A binder for the HicB family antitoxin from Anaerolineae faced a site of mixed chemistry: greasy helical side chains lay near exposed backbone and charged groups, and burying the former risked stranding the latter without partners.

The target sequence: MAQVLELVVEIEPLAEGGYLALCPDIPGCHAEGKTVGEALDHLRDVVQVIYELCQKQGLVFVPAHPEATLNDIVWKVNIPLIARDIGITVQELLEK

The starting nanobody: QVQLVETGGGLVQAGGSLRLSCAASGRISRLALMAWFRQAPGTEREFVALIFDKGYPLYADSVKGRFVISRDNDKNMAYLQMNSLKSEDTAIYYCGALGSYGPDSDDRGPGKMYWGQGTQVTVSS

Computed backbone of the complex, before any changes:
Amino acid sequence: MAQVLELVVEIEPLAEGGYLALCPDIPGCHAEGKTVGEALDHLRDVVQVIYELCQKQGLVFVPAHPEATLNDIVWKVNIPLIARDIGITVQELLEK
Amino acid sequence: QVQLVETGGGLVQAGGSLRLSCAASGRISRLALMAWFRQAPGTEREFVALIFDKGYPLYADSVKGRFVISRDNDKNMAYLQMNSLKSEDTAIYYCGALGSYGPDSDDRGPGKMYWGQGTQVTVSS
């Protein structure tokens, strides 16, 4: 059963401090946090609200994959940039 | 935090038009979407339209082709142009926004929708 959809989460350091997390494949899927973990937690919250809205209203959640549900998604984080920018190992980031 | 204020409601004849405006204040550049919902007496709040921060709009089937949502990021405004109005469009229209930034927030729950106070739209036959 091929239900896995890999979507990339990008993390960008902000000039004034903190981090922006975003997923380009999902409209409106971006959030900020003081740490990478917080930015990802906020992104999960935003995605959940967008998904619930799309489900309730019969709207497409992921435009490139119209039948995708939230449970079909495996999230991929831009690991080399994040690890370098925050000073932790790739393994530590993946374990979060 | 985000505060939303709706304007532009009123009384209009069936077949007429109105344009609603929503002014957002606070951390507006970080809003994932802005939306319009409506509620008629004795009903649950109903989705009307939304627009993402990059301008991608989505509509309820009941308003497709008649309503147009738009967003002015420079002015932190969302608009709902309502054309060919019908009596069933009579409702209080609420502006909503999904906050995508909350690093200083006490909110530990899911992403937060912010709501305005609403503006009355009445369509007479």
């Amino acid at each position: 059963m091929a239900q896995v959809l890999e979507l990339v989460v990008e993390i960008e350091p902000l000039a004034e401090g903190g981090y922006l997390a975003l997923c380009p494949d999902i409209p409106g899927c971006h959030a900020e946090g003081k740490t990478v973990g917080e930015a990802l937690d906020h992104l999960r919250d935003v995605v959940q609200v967008i998904y619930e809205l799309c489900q309730k209203q019969g709207l497409v959640f992921v435009p490139a994959h119209p039948e995708a549900t939230l449970n079909d998604i495996v999230w991929k984080v831009n690991i080399p940039l994040i690890a370098r920018d925050i000073g932790i190992t790739v393994q530590e980031l993946l374990e979060k | 935090q985000v505060q939303l204020v709706e304007t532009g409601g009123g009384l209009v004849q069936a077949g007429g038009s109105l344009r609603l405006s929503c002014a957002a204040s606070g951390r507006i550049s970080r809003l994932a979407l802005m939306a319009w919902f409506r509620q008629a007496p004795g009903t649950e709040r109903e989705f009307v339209a939304l627009i993402f921060d990059k301008g991608y709009p989505l509509y309820a089937d009941s308003v497709k082709g008649r309503f147009v949502i738009s967003r002015d990021n420079d002015k932190n405004m969302a608009y709902l142009q309502m054309n060919s109005l019908k009596s069933e469009d009579t409702a209080i229209y609420y502006c909503g926004a999904l906050g995508s930034y909350g690093p200083d927030s006490d909110d530990r729950g899911p992403g937060k929708m912010y709501w305005g106070q609403g503006t009355q739209v009445t369509v007479s036959s």

All structures and binding effects here were computed, and none was measured. Numbering runs sequentially along each chain rather than by an antibody scheme.

## Step 1: positions 103 and 111

Per the model, binding after changing proline 103 to valine and glycine 111 to proline, both in CDR3, stayed about level. Both sites had only grazed the target. Val103 now made a backbone hydrogen bond to target Glu32, and Pro111 rested on target Asp45 and Val46, but extra contact did not earn the pair a place.

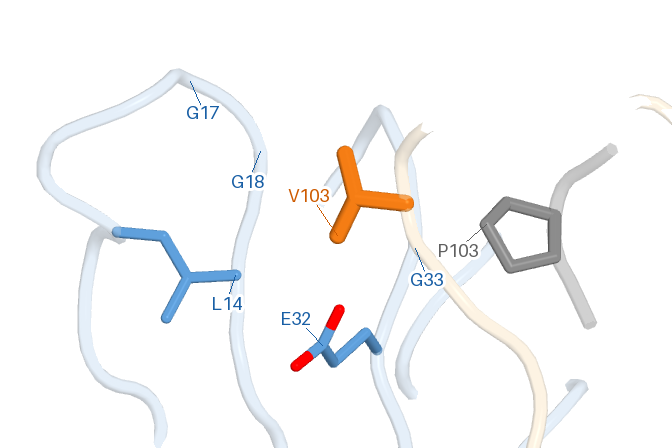
Proline 103 to valine near target Leu14, Glu32 and Gly33, with the old binder laid onto the new pose, the old side chain gray, the new orange and target residues blue. Throughout, dashed lines are the polar contacts of just the one model drawn; the text goes by what most predictions agree on, which may be fewer bonds.

## Step 2: positions 56 and 58

The CDR2 mutant with tyrosine 56 to phenylalanine and leucine 58 to isoleucine showed diminished predicted binding. The original residues had touched target Pro27 and Leu59, respectively. No reliable pose emerged, leaving the setback unexplained.

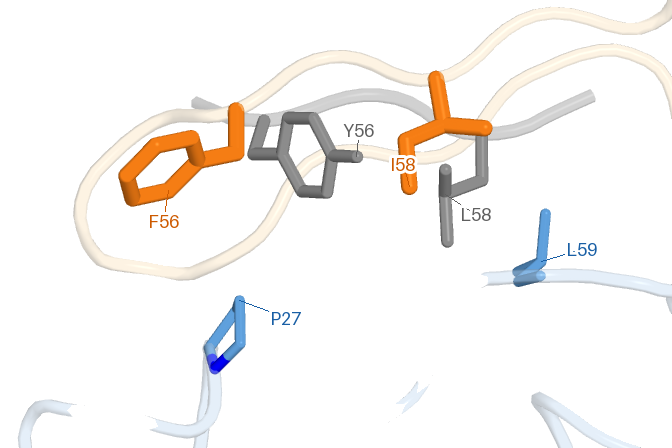
Tyrosine 56 to phenylalanine and leucine 58 to isoleucine, with target Pro27 and Leu59.

## Step 3: positions 56 and 111

Changing tyrosine 56 to glutamate and glycine 111 to alanine greatly enhanced predicted affinity, making this the parent sequence. Glu56 gave up the contact with target Pro27, while Ala111 settled against target His42 and hydrogen-bonded through its backbone to Asp45. A methyl group may have steadied CDR3 on the helix, though neither change was tested alone.

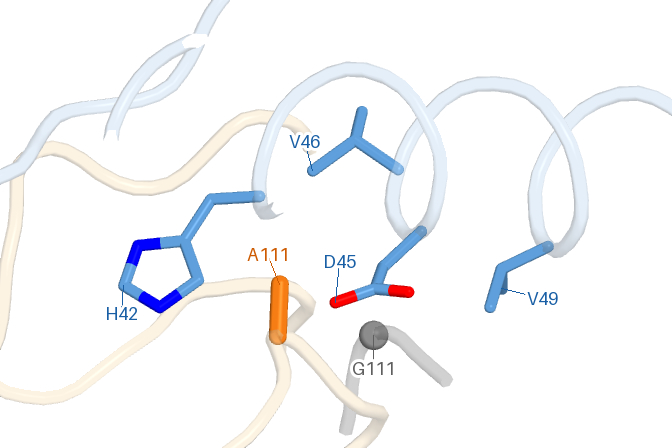
Glycine 111 to alanine, with target His42, Asp45, Val46 and Val49.

## Step 4: positions 30, 32 and 58

The variant with arginine 30 to lysine, alanine 32 to leucine and leucine 58 to lysine was expected to bind far less tightly than the parent sequence. In CDR1, Lys30 lacked arginine's salt bridge to target Glu32, and Leu32 shifted from target Gly28 to His30 and Val46. Lys58 let go of target Leu59, plausibly a poor neighbour for a charge.

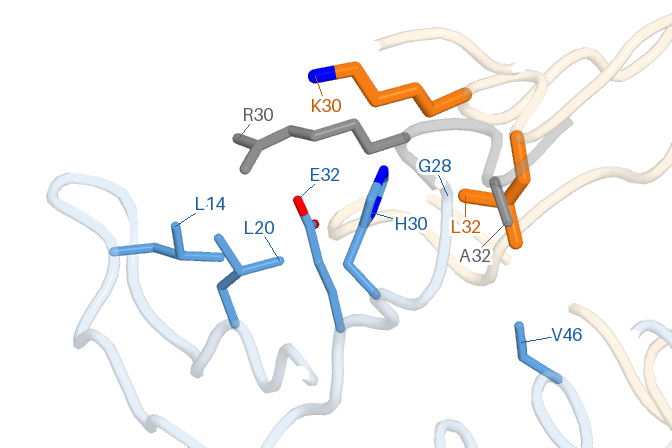
Alanine 32 to leucine and arginine 30 to lysine, with target Gly28, His30, Glu32 and Val46.

## Step 5: positions 30, 32 and 54

The binder bearing arginine 30 to serine, alanine 32 to serine and lysine 54 to phenylalanine stuck less well in the model. Ser32 hydrogen-bonded to the target's Gly28 backbone, and Phe54 found target Pro27. These gains apparently did not offset the losses, including the salt bridge to target Glu32.

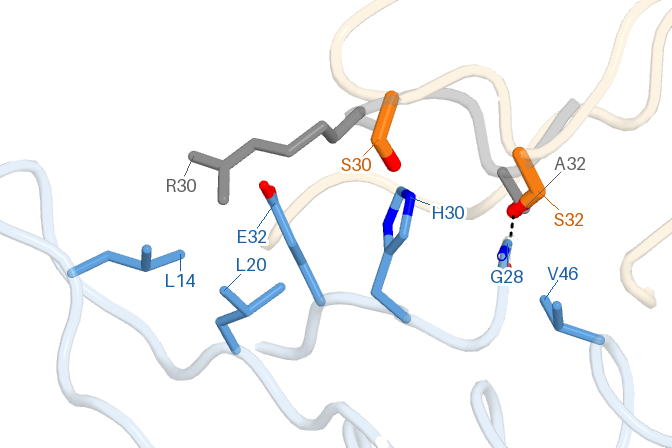
Alanine 32 and arginine 30 each to serine, with target Gly28, His30 and Glu32.

## Step 6: positions 30 and 103

Modelled binding after arginine 30 to lysine and proline 103 to alanine moved downward. Lys30 kept no stable contact, and Ala103 merely brushed target Glu32, where proline had rested. Loosening both holds on that strand may have been the cost.

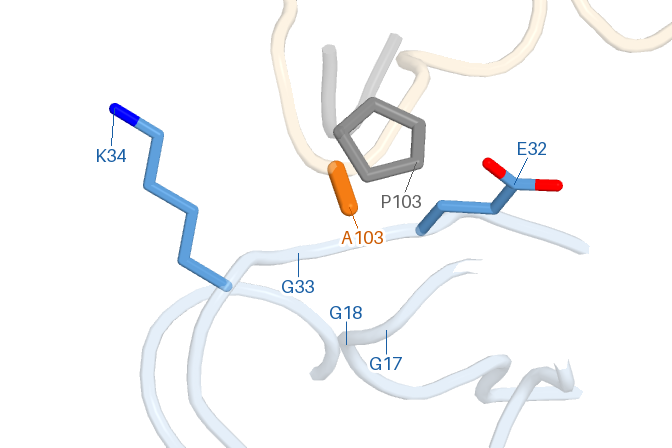
Proline 103 to alanine, with target Gly17, Glu32, Gly33 and Lys34.

## Step 7: positions 32 and 103

The mutant with alanine 32 to asparagine and proline 103 to arginine showed enhanced predicted binding and became the parent sequence. Asn32 added hydrogen bonds to the target backbone at Gly28 and His30, a natural role for an amide. Arg103 lay against target Leu14, formed salt bridges with Glu16 and Glu32, and bonded to Glu32 through its backbone. Either change could have driven the gain.

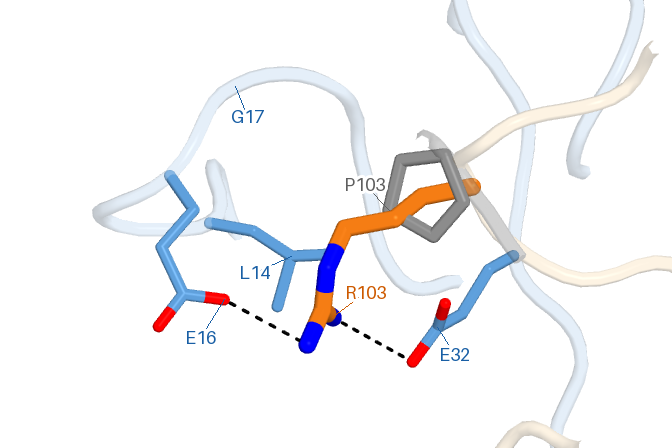
Proline 103 to arginine, with target Leu14, Glu16 and Glu32.

## Step 8: positions 32 and 100

Changing asparagine 32 to leucine and serine 100 to tryptophan sharply reduced predicted affinity. Leu32 reached target Ile50 but lost the backbone hydrogen bonds. Trp100 pressed on target His30, Ala31 and Val46, which serine had only skimmed. Contacts elsewhere disappeared, suggesting that the bulk displaced the binder.

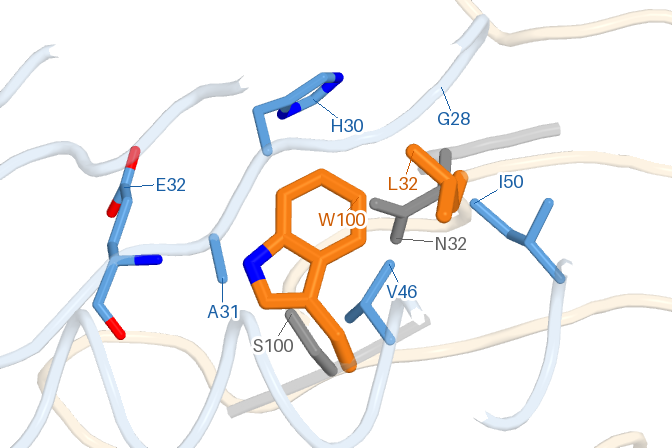
Asparagine 32 to leucine and serine 100 to tryptophan, with target Gly28, His30, Ala31, Val46 and Ile50.

## Step 9: positions 32 and 105

The variant with asparagine 32 to serine and serine 105 to glutamate was expected to bind less tightly. Ser32 kept the hydrogen bond to target Gly28 but not to His30. Glu105 found no lasting partner, where serine had lightly touched target Lys34 and Glu38.

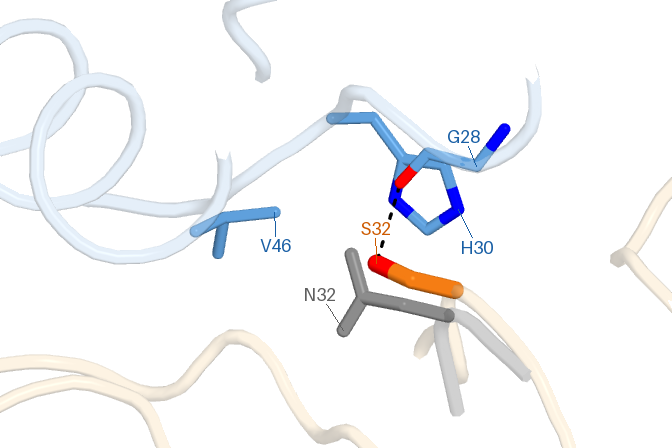
Asparagine 32 to serine, with target Gly28, His30 and Val46.

## Step 10: positions 50 and 98

The binder bearing leucine 50 to glutamine and leucine 98 to threonine stuck far worse in the model. Leu98 had covered target Val49 and Ile50, and Leu50 had sat near target Leu53 and Leu59. Polar replacements probably suited this greasy surface poorly, but there was no dependable pose to check.

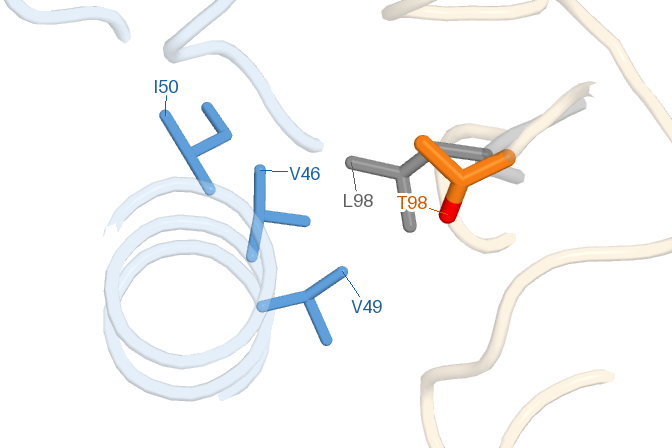
Leucine 98 to threonine, with target Val46, Val49 and Ile50.

## Step 11: positions 30 and 52

Per the model, binding after arginine 30 to lysine and phenylalanine 52 to valine fell. Yet Lys30 gained a salt bridge to target Glu32, and Val52 still met target Pro27 and Gly28. Valine may have covered them less fully than the ring, and the binder's Leu58 also left target Leu59.

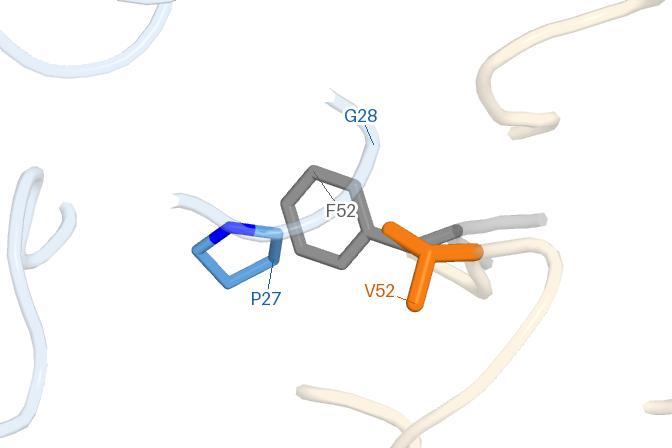
Phenylalanine 52 to valine, with target Pro27 and Gly28.

## Step 12: positions 31 and 50

The mutant with leucine 31 to tyrosine and leucine 50 to proline showed greatly diminished predicted binding. Position 31 still only brushed target His30, while Pro50 now leaned on target Leu59. Proline may have distorted the binder's strand, as CDR3 contacts with target Glu32 and Asp45 also slipped.

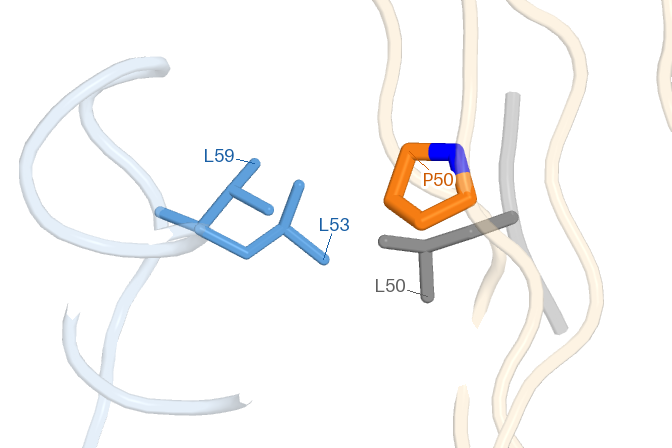
Leucine 50 to proline, with target Leu53 and Leu59.

## Step 13: positions 30, 58 and 100

Changing arginine 30 to serine, leucine 58 to glutamine and serine 100 to threonine was roughly neutral for predicted affinity, and the parent sequence stayed. Ser30 eased off target His30, and Thr100 remained marginal. Gln58 retained target Leu59 and hydrogen-bonded to the Val60 backbone, perhaps compensating.

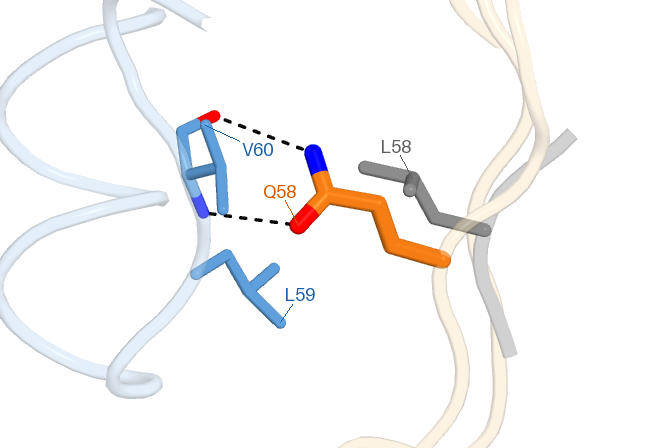
Leucine 58 to glutamine, with target Leu59 and Val60.

## Step 14: positions 29, 30 and 58

The variant with serine 29 to glycine, arginine 30 to serine and leucine 58 to glutamine was expected to bind about as well as the parent sequence, and was not kept. Gln58 repeated its backbone bond, while Gly29 and Ser30 made little or no contact. The pose shifted, trading contacts at target His30, Glu32 and His42 for others at Ile50 and Leu53.

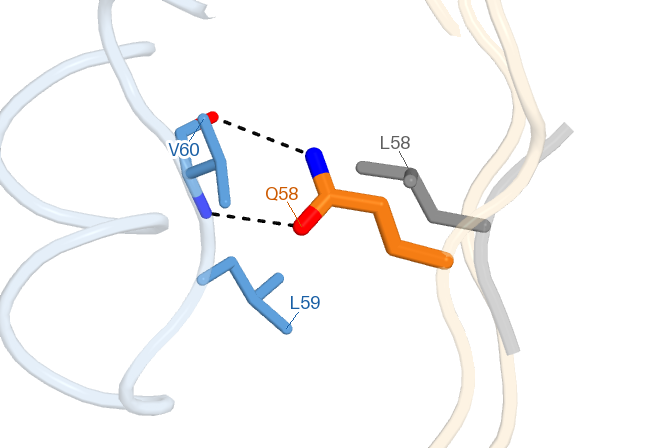
Leucine 58 to glutamine, beside target Leu59 and Val60.

## Step 15: positions 58, 102 and 103

The binder bearing leucine 58 to histidine, glycine 102 to threonine and arginine 103 to valine stuck better in the model and became the parent sequence. His58 maintained contact with target Leu59, and Thr102, like glycine, barely reached target Glu32. Val103 surrendered the salt bridges but kept target Leu14 and the backbone bond to Glu32, and added Gly33. Charge there thus seemed dispensable, although no single change could be credited.

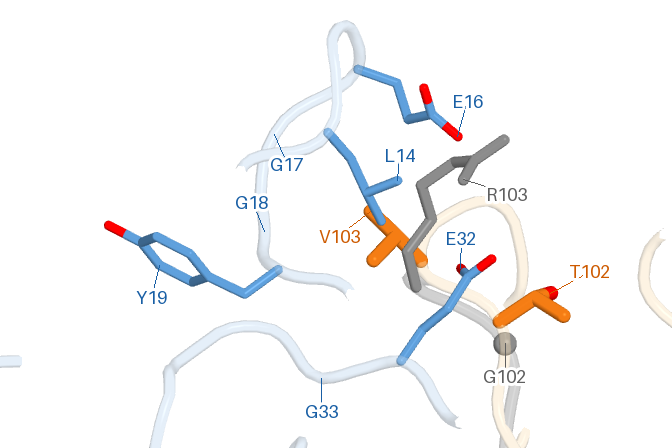
Arginine 103 to valine and glycine 102 to threonine, with target Leu14, Glu16, Glu32 and Gly33.

## Step 16: positions 29 and 32

Modelled binding after serine 29 to glycine and asparagine 32 to serine moved downward. Position 29 stayed peripheral, and Ser32 preserved the backbone bonds to target Gly28 and His30, so local contacts explained little. Farther away, the binder's Leu50 left target Leu53, and its Ala111 left target Asp45 and Val46.

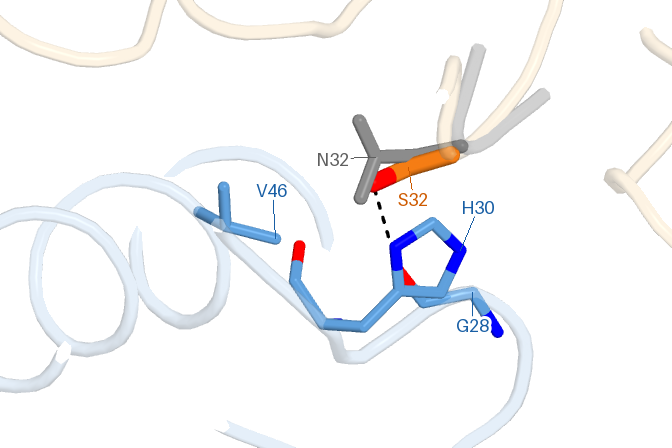
Asparagine 32 to serine, beside target Gly28, His30 and Val46.

## What the predictions favored

The best design combined the changes from steps 3, 7 and 15. It had a confidently modelled interface and was predicted to bind far better than the start.

Its sequence: QVQLVETGGGLVQAGGSLRLSCAASGRISRLNLMAWFRQAPGTEREFVALIFDKGEPHYADSVKGRFVISRDNDKNMAYLQMNSLKSEDTAIYYCGALGSYTVDSDDRGPAKMYWGQGTQVTVSS

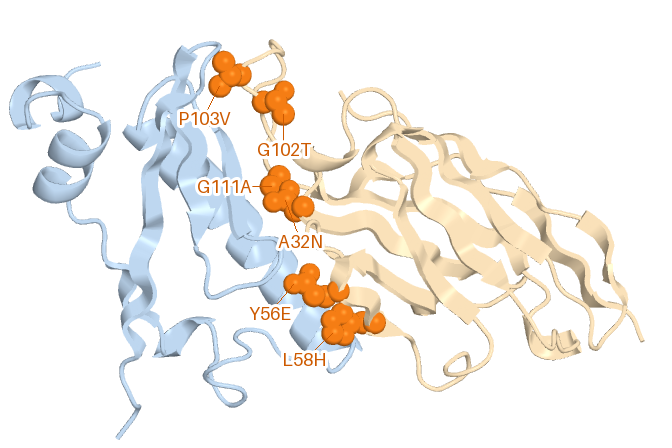
The final complex, target pale blue and binder pale orange, with side chains that differ from the start as orange spheres.

Because changes came in groups, individual preferences remained inferences. The predictions favored leucines at binder positions 33, 50 and 98 over target Val49, Ile50 and Leu53, with Phe52 on target Pro27 and a small Ala111 against target Asp45 and Val46. Along the target's strand edge, they favored the binder's Asn32 bonding to the Gly28 and His30 backbone, and Val103 combining nonpolar contact with a backbone bond to Glu32. Beside target Leu59, binder position 58 accommodated leucine, glutamine or histidine, and the acidic Glu56 was carried without needing a lasting contact.

The predictions disfavored designs with leucine or serine at binder position 32, lysine at 30 or 58, tryptophan at 100, valine at 52, glutamine or proline at 50, or threonine at 98. Overall, they favored covering the greasy helix, pairing the exposed backbone and avoiding bulk between the two.